User: Here are a target and a starting minibinder.

Target, barrier-to-autointegration factor-like protein from Heterocephalus glaber: MVTLGGPGGTKDMEPMSPGLRAFLSEPMGEKDVCWVDGVSRELAVNLVAKGFSKAYILLGQFLLMHKDEDEFQKWLIDCCGATECEARRSTTCLKEWCTCFL

Binder: SERQFIRRIIDQFEDELEEIVDDLDEVSKEERRRAFRRIFKQLKKRITEKKAFLFRAVIDAFKSNLDQVGDDPEERKKLLEQLKDELLEIA

The two are predicted to dock like this:
């Protein structure tokens, strides 16, 4: 549900961040990993160094972990240097992508 | 069925996959890339485009993990089992 400007207010569900909306607006393709919502420039540098230069490769990691959100977030924090906020947002981004496109 | 086809391809290449993991000194990084390219090419013959994208994503993540594990044979074998399990799950 997109945010709609209704009479005197909004009728929307929880607002979707602009980054998440942009990511879901088209197929993932060959987009760089920084397109995944929640992936800061610093986290992106770390991910590229570990061989996760493309968004689809990070999706592959999430799939390889059987879409286990807790384990994927832990891996991002412990192995890739993500903050808790970055890990949560990027996991949500990939989860929502799977819901929309799979 | 498509799942039976995918299982057969995984089984067909299992010996090659095990050799890659077990014999790191004799299998160059380029040879590994070529082997996975062949496997993916066979899988693509009879799967949907959506599954092909997912397989590519998983295989490329596996390759990145394999590079990071270094010379730990037990961890490499764990990664290989993880790969095989997930490819069958997508199927």
């Amino acid at each position: 549900m997109v945010t709609l400007g209704g009479p005197g207010g909004t009728k929307d569900m929880e607002p979707m961040s602009p980054g998440l909306r942009a990511f879901l607006s088209e197929p993932m393709g060959e987009k760089d990993v920084c397109w995944v919502d929640g992936v800061s420039r610093e986290l992106a540098v770390n991910l590229v160094a570990k061989g996760f230069s493309k968004a689809y490769i990070l999706l592959g990691q999430f799939l390889l972990m059987h879409k286990d959100e807790d384990e994927f977030q832990k891996w991002l924090i412990d192995c890739c240097g993500a903050t808790e906020c970055e890990a949560r947002r990027s996991t949500t981004c990939l989860k929502e992508w799977c819901t929309c496109f799979l | 069925s498509e799942r039976q086809f995918i299982r057969r391809i995984i089984d067909q290449f299992e010996d090659e996959l095990e050799e890659i993991v077990d014999d790191l000194d004799e299998v160059s990084k380029e040879e590994r890339r070529r082997a996975f390219r062949r496997i993916f090419k066979q899988l693509k013959k009879r799967i949907t485009e959506k599954k092909a994208f997912l397989f590519r994503a998983v295989i490329d993540a596996f390759k990145s993990n394999l590079d990071q594990v270094g010379d730990d044979p037990e961890e490499r074998k764990k990664l290989l089992e993880q790969l095989k399990d997930e490819l069958l799950e997508i199927a």

Where do they meet?

Reply: Binder helix 3 lies across a largely hydrophobic target surface including Y56, L59, L63, L64 and W97, while helix 4 reaches target L64 and H66. All structures and binding effects here are computed, not measured.

User: With this design as the template, what does K50I/A61R/S64N/Q68A do?

Reply: It is predicted to diminish binding sharply. On helix 3, binder I50 loses target L102, and A68 loses target K50. The pose shifts: binder R61 leaves target G60 and Q61 for G51, F52 and I57, perhaps because arginine cannot fit alanine's space.

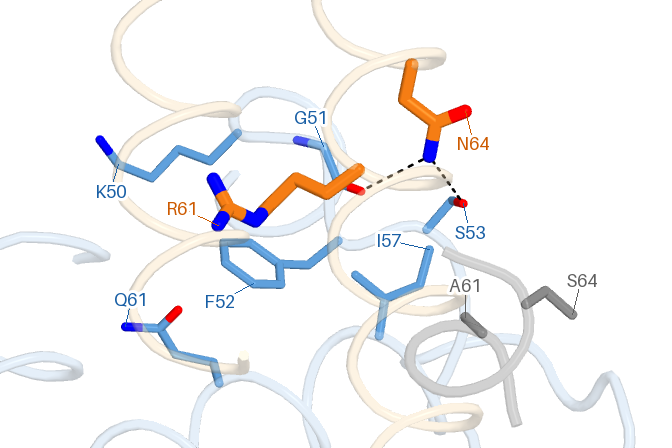
A61R and S64N near target G51, F52 and I57, with the old binder overlaid on the new pose, old side chains gray, new ones orange and target residues blue. Throughout, dashed lines are the polar contacts of just the one model drawn; only those that persist from model to model count as bonds in the text.

User: And L54F/D60E/A61V/Q68V?

Reply: Computed binding goes far down. No reliable pose emerges, so the new contacts are unknown. Enlarging binder L54 and A61, which rest on target L63 and G60 respectively, may crowd helix 3.

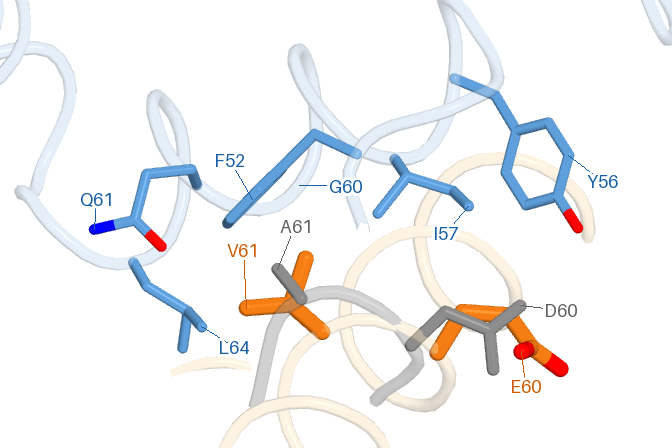
A61V and D60E beside target Y56, I57, G60 and Q61.

User: What about K50N/R56Q/A57Y/E86H?

Reply: Computed binding drops. Neutral Q56 on the binder loses arginine's salt bridge to target E30, and N50 loses target L102. Binder Y57 reaches target L59, but F53 loses it along with M28 and Y56, suggesting competition for space. Binder H86 hydrogen-bonds to target L63's backbone instead of H66.

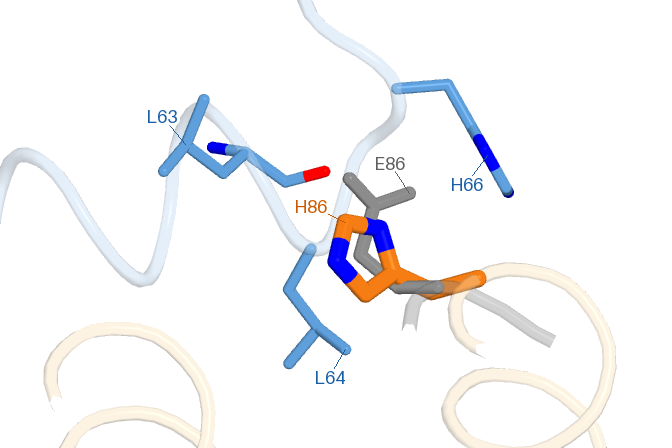
E86H near target L63, L64 and H66.

User: How does F53Y/L54T/D60E/A61D fare?

Reply: It is predicted to diminish binding severely. The pose is uncertain. Binder F53, L54 and A61 normally make nonpolar contacts, including target W97, L63 and G60, so burying hydroxyls and a charge there is probably costly.

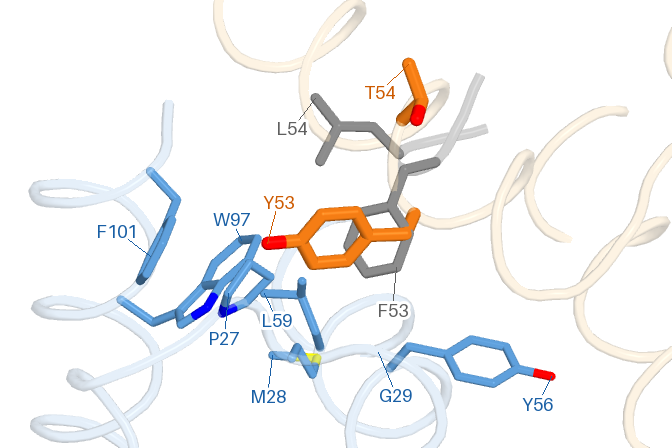
F53Y and L54T near target M28, Y56, L59 and W97.

User: And K50N/R56Q/A57V/L83I?

Reply: Computed binding falls steeply. Binder positions 50 and 56 again let go of the target. Binder V57 adds target G60 and I83 packs against L64, but D60 loses its hydrogen bond to target Y56. The added packing apparently cannot compensate.

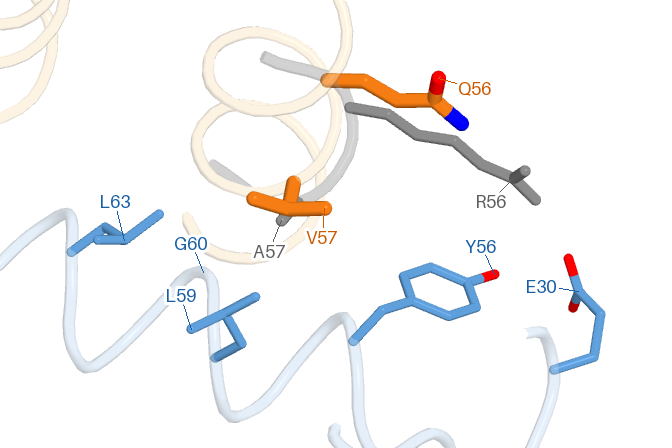
A57V and R56Q near target E30, Y56 and G60.

User: What does F13N/Q68N/D85E/E86V do?

Reply: It is predicted to boost binding greatly, and this variant becomes the template. Binder N68 adds a hydrogen bond to target K50's backbone. On helix 4, V86 keeps only target L64, a good nonpolar match, while the longer E85 reaches target H66 and E89 hydrogen-bonds to it. Binder position 13 stays off the interface. No single mutation can be credited.

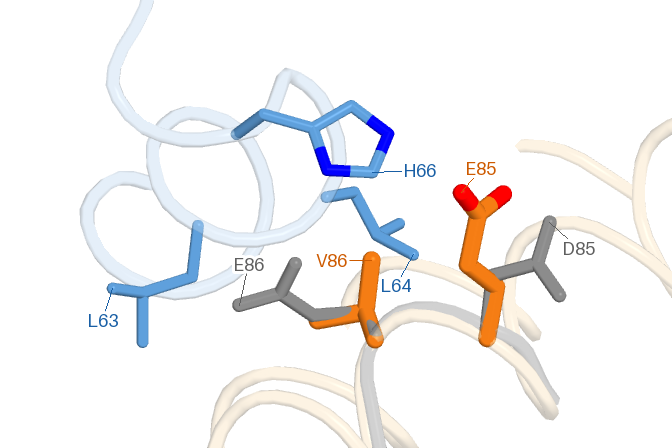
E86V and D85E beside target L63, L64 and H66.

User: What about Q4R/K44R/N65A/V86R?

Reply: Computed binding goes down. Binder R86 touches more than valine does, adding target L63 and H66, yet neighboring Q82 loses its bond to target L64's backbone, perhaps displaced. Binder A65 cannot hydrogen-bond to target Q61, and positions 4 and 44 make no lasting contact.

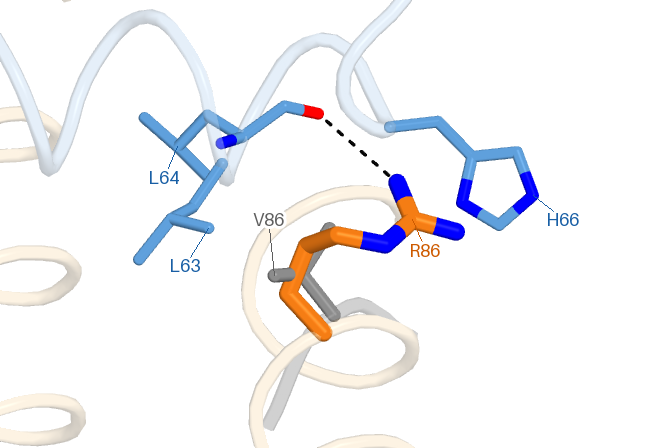
V86R against target L63, L64 and H66.

User: And E85S/V86H/E89I?

Reply: A large fall in binding is predicted. Binder H86 bonds to target L63's backbone, but S85 loses target H66 and I89 only grazes it. That histidine plausibly prefers the long, polar glutamates.

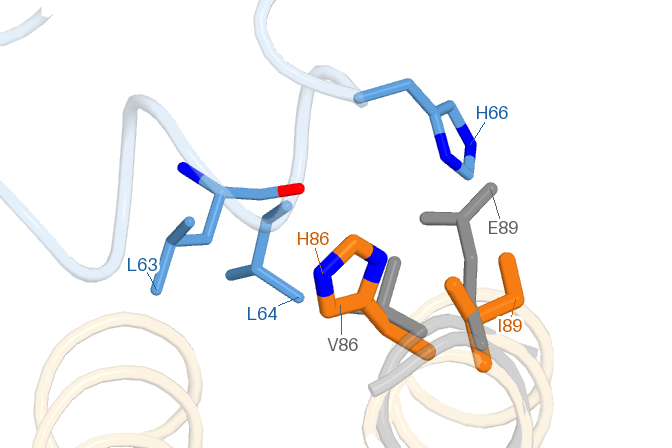
V86H and E89I near target L63, L64 and H66.

User: What does D22E/S64A/E85D do?

Reply: Computed binding is essentially unchanged, so the template stays. Binder A64 still packs against target G51 and F52, without serine's hydrogen bond. The shorter binder D85 loses target H66, L54 gains target W97, and position 22 is off the interface.

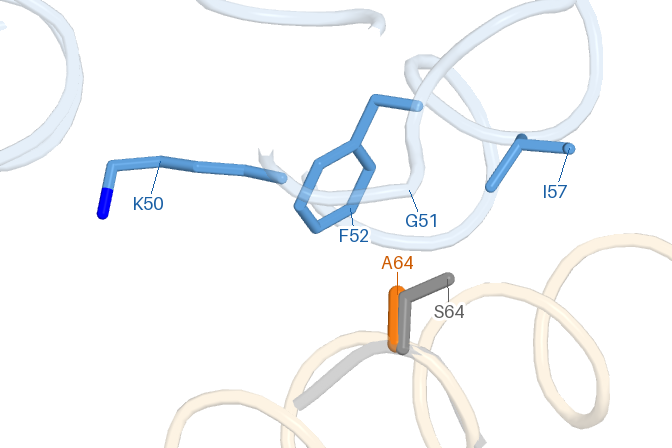
S64A beside target G51 and F52.

User: How about A57W/D60W/E89L?

Reply: This is predicted to diminish binding. Binder W57 covers target Y56, L59 and W97, but seemingly displaces F53, which loses M28, Y56 and W97. Binder W60 and L89 give up hydrogen bonds to target Y56 and H66.

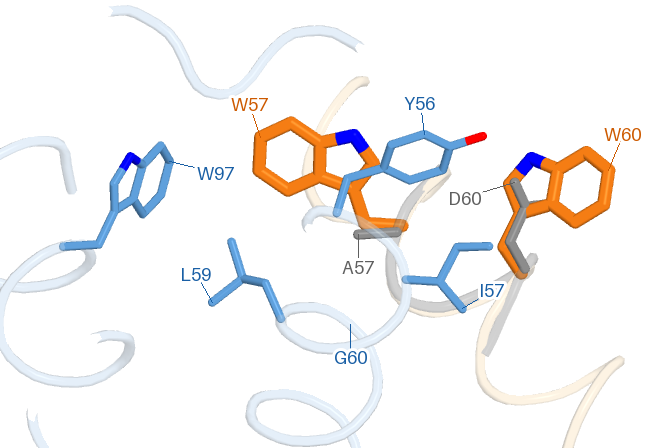
A57W and D60W near target Y56, I57, L59 and W97.

User: And K50W/L54E/A61W/E89Q?

Reply: Computed binding plunges. With no dependable pose, explanations are tentative: binder E54 would put a charge against target L63 and L102, and W61 a large ring against target G60.

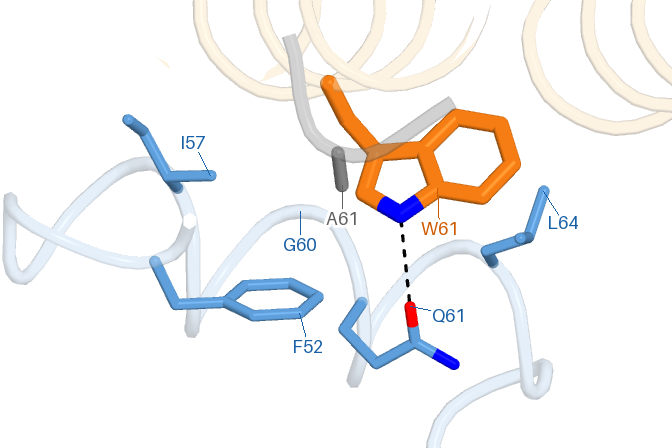
A61W near target G60 and Q61.

User: What about F53H/L54M/A57I/E89Q?

Reply: Predicted binding declines. Binder H53, more polar than phenylalanine, holds no lasting contact, and M54 keeps only target L102. Binder I57 adds target L59 and Q89 preserves the bond to H66, but R56's salt bridge to target E30 disappears.

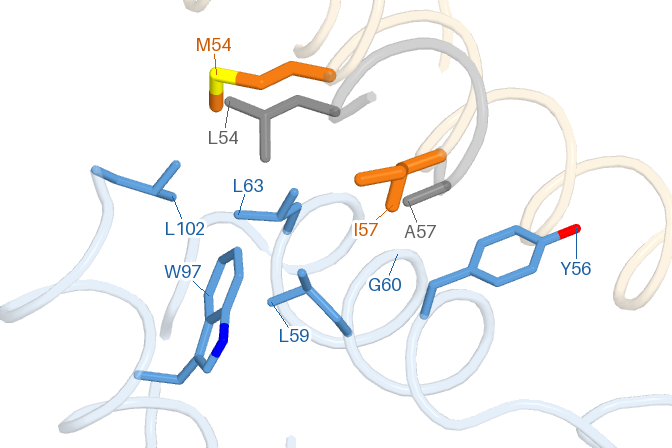
A57I and L54M near target Y56, L59, L63 and L102.

User: What does R46H/S64A/K77R do?

Reply: Computed binding goes up, making this variant the template. Binder A64 trades serine's hydrogen bond for purely nonpolar packing on target G51 and F52, while H46 and R77, on helices 2 and 4, make no lasting contact. S64A also appears in a neutral variant, and the contacts do not explain the gain.

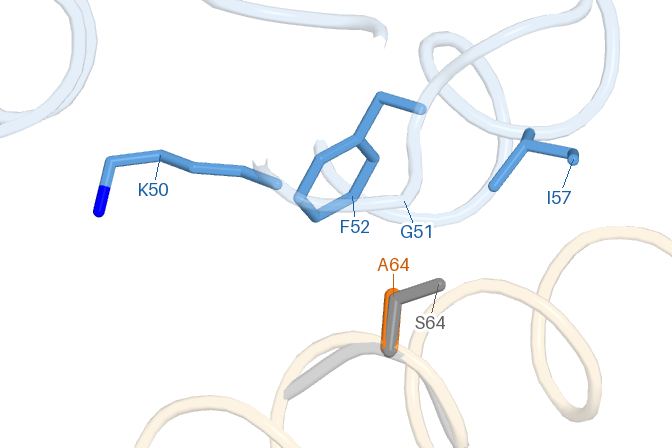
S64A next to target G51 and F52.

User: And D22E/N65A/Q82R?

Reply: Predicted binding holds level. Binder A65 loses the hydrogen bond to target Q61, and R82 loses the one to target L64's backbone while still packing there. Neither bond seems essential.

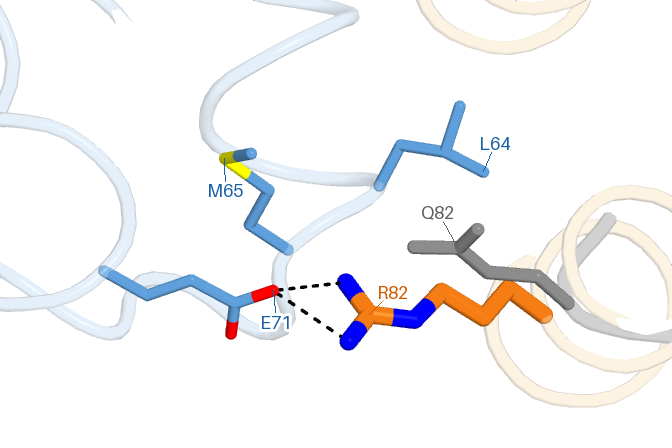
Q82R near target L64, M65 and E71.

User: How about E2I/F55M/Q82R?

Reply: Computed binding hardly moves. Here binder R82 keeps the backbone bond to target L64, touches H66 and forms a salt bridge with E71, while binder E85 loses H66, possibly an even trade. Binder positions 2 and 55 stay clear of the target.

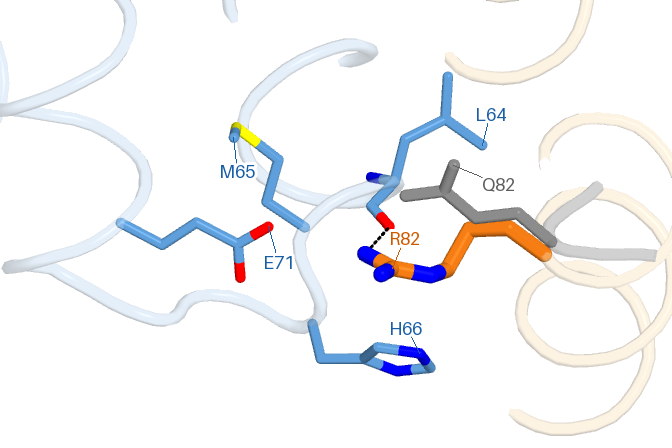
Q82R beside target L64, H66 and E71.

User: What about L54A/A61S/L83A?

Reply: Little change in binding is predicted, so the template stays. Binder A54 loses target L63 and W97, but S61, still small, fits against target G60 and adds hydrogen bonds to Q61, which may compensate. Binder position 83 only brushes target L64 either way.

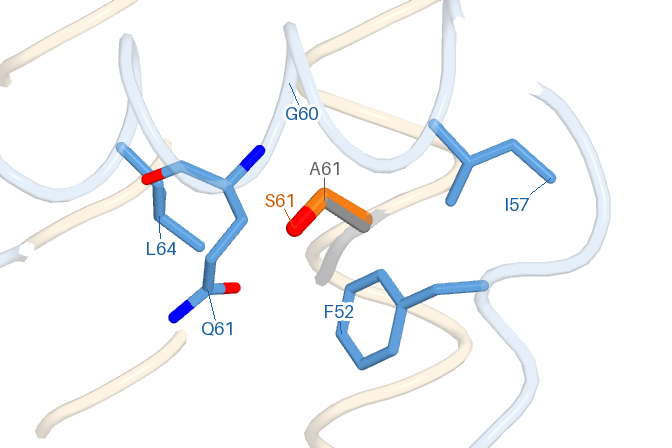
A61S against target G60 and Q61.

User: And A64Y/N65S/L83Y?

Reply: Computed binding goes down. Binder Y64 swaps target F52 for I57, perhaps too large for alanine's niche. Binder S65 keeps the bond to target Q61. Binder Y83 only skims target L64, which neighboring Q82 no longer contacts.

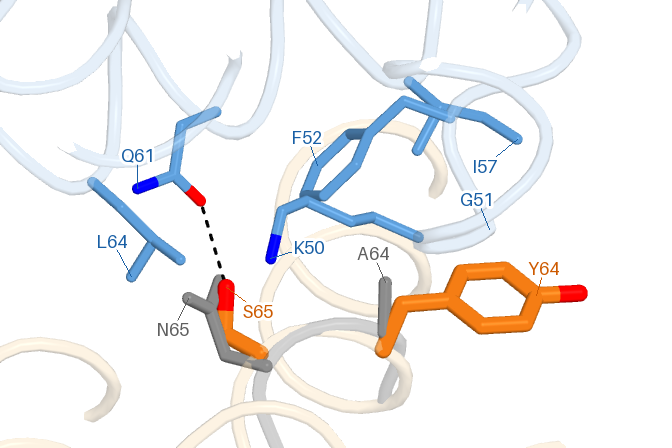
A64Y and N65S near target G51, F52, I57 and Q61.

User: What does K50N/A57I/F62Q do?

Reply: It is predicted to diminish binding substantially. Binder N50 loses lysine's packing on target L102 and its bond to F101's backbone. Binder I57 spreads onto target L59, G60 and L63 as F53 and L54 lose contacts, again suggesting crowding. Binder Q62 settles against target L64.

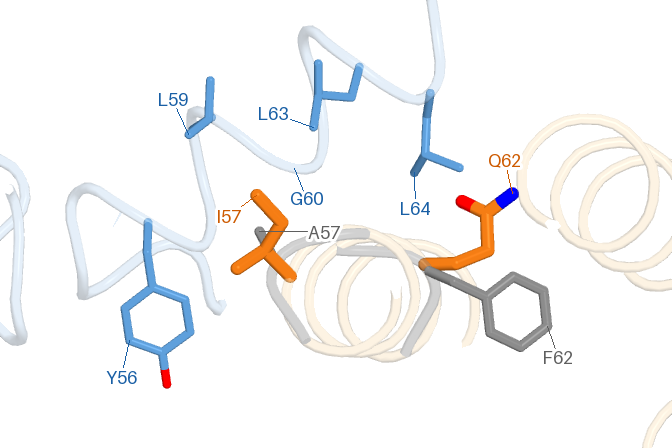
A57I and F62Q near target Y56, L59, G60, L63 and L64.

User: Which design is best overall?

Reply: The one carrying F13N/R46H/S64A/Q68N/K77R/D85E/E86V, with computed binding far above the start: SERQFIRRIIDQNEDELEEIVDDLDEVSKEERRRAFRRIFKQLKKHITEKKAFLFRAVIDAFKANLDNVGDDPEERRKLLEQLKEVLLEIA

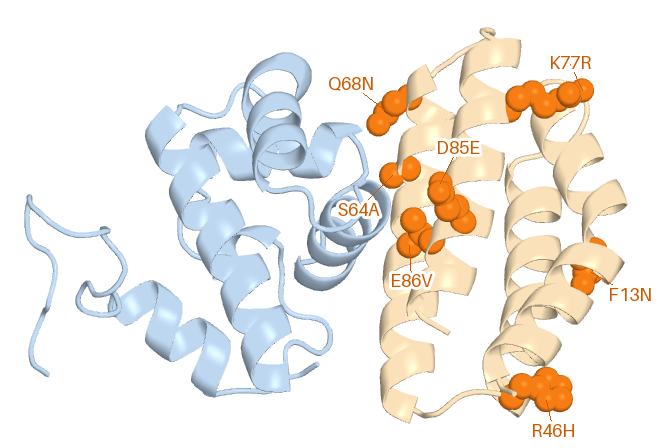
The final complex, with the target pale blue, the binder pale orange and mutated side chains as orange spheres.

User: So what does this target want?

Reply: The predictions favor a close-fitting helix 3, though every variant combines mutations, so individual roles are inferred. Binder F53 supplies an aromatic ring for target M28, Y56 and W97, with nonpolar L54 and V58 covering target L63. Small residues suit binder positions 57, 61 and 64.

Around that core, the predictions favor binder K50 reaching target F101 and L102, R56 pairing with target E30, D60 bonding to target Y56, and N68 bonding to target K50's backbone. On helix 4, they favor compact, nonpolar V86 against target L64 and E89 beside target H66, with more freedom at binder 82 and 85.

Avoid bulk at binder 57, 61, 64 and 86, polar replacements at 53 and 54, and removing K50 or R56. Extra contacts from a larger side chain often come with losses for its neighbors.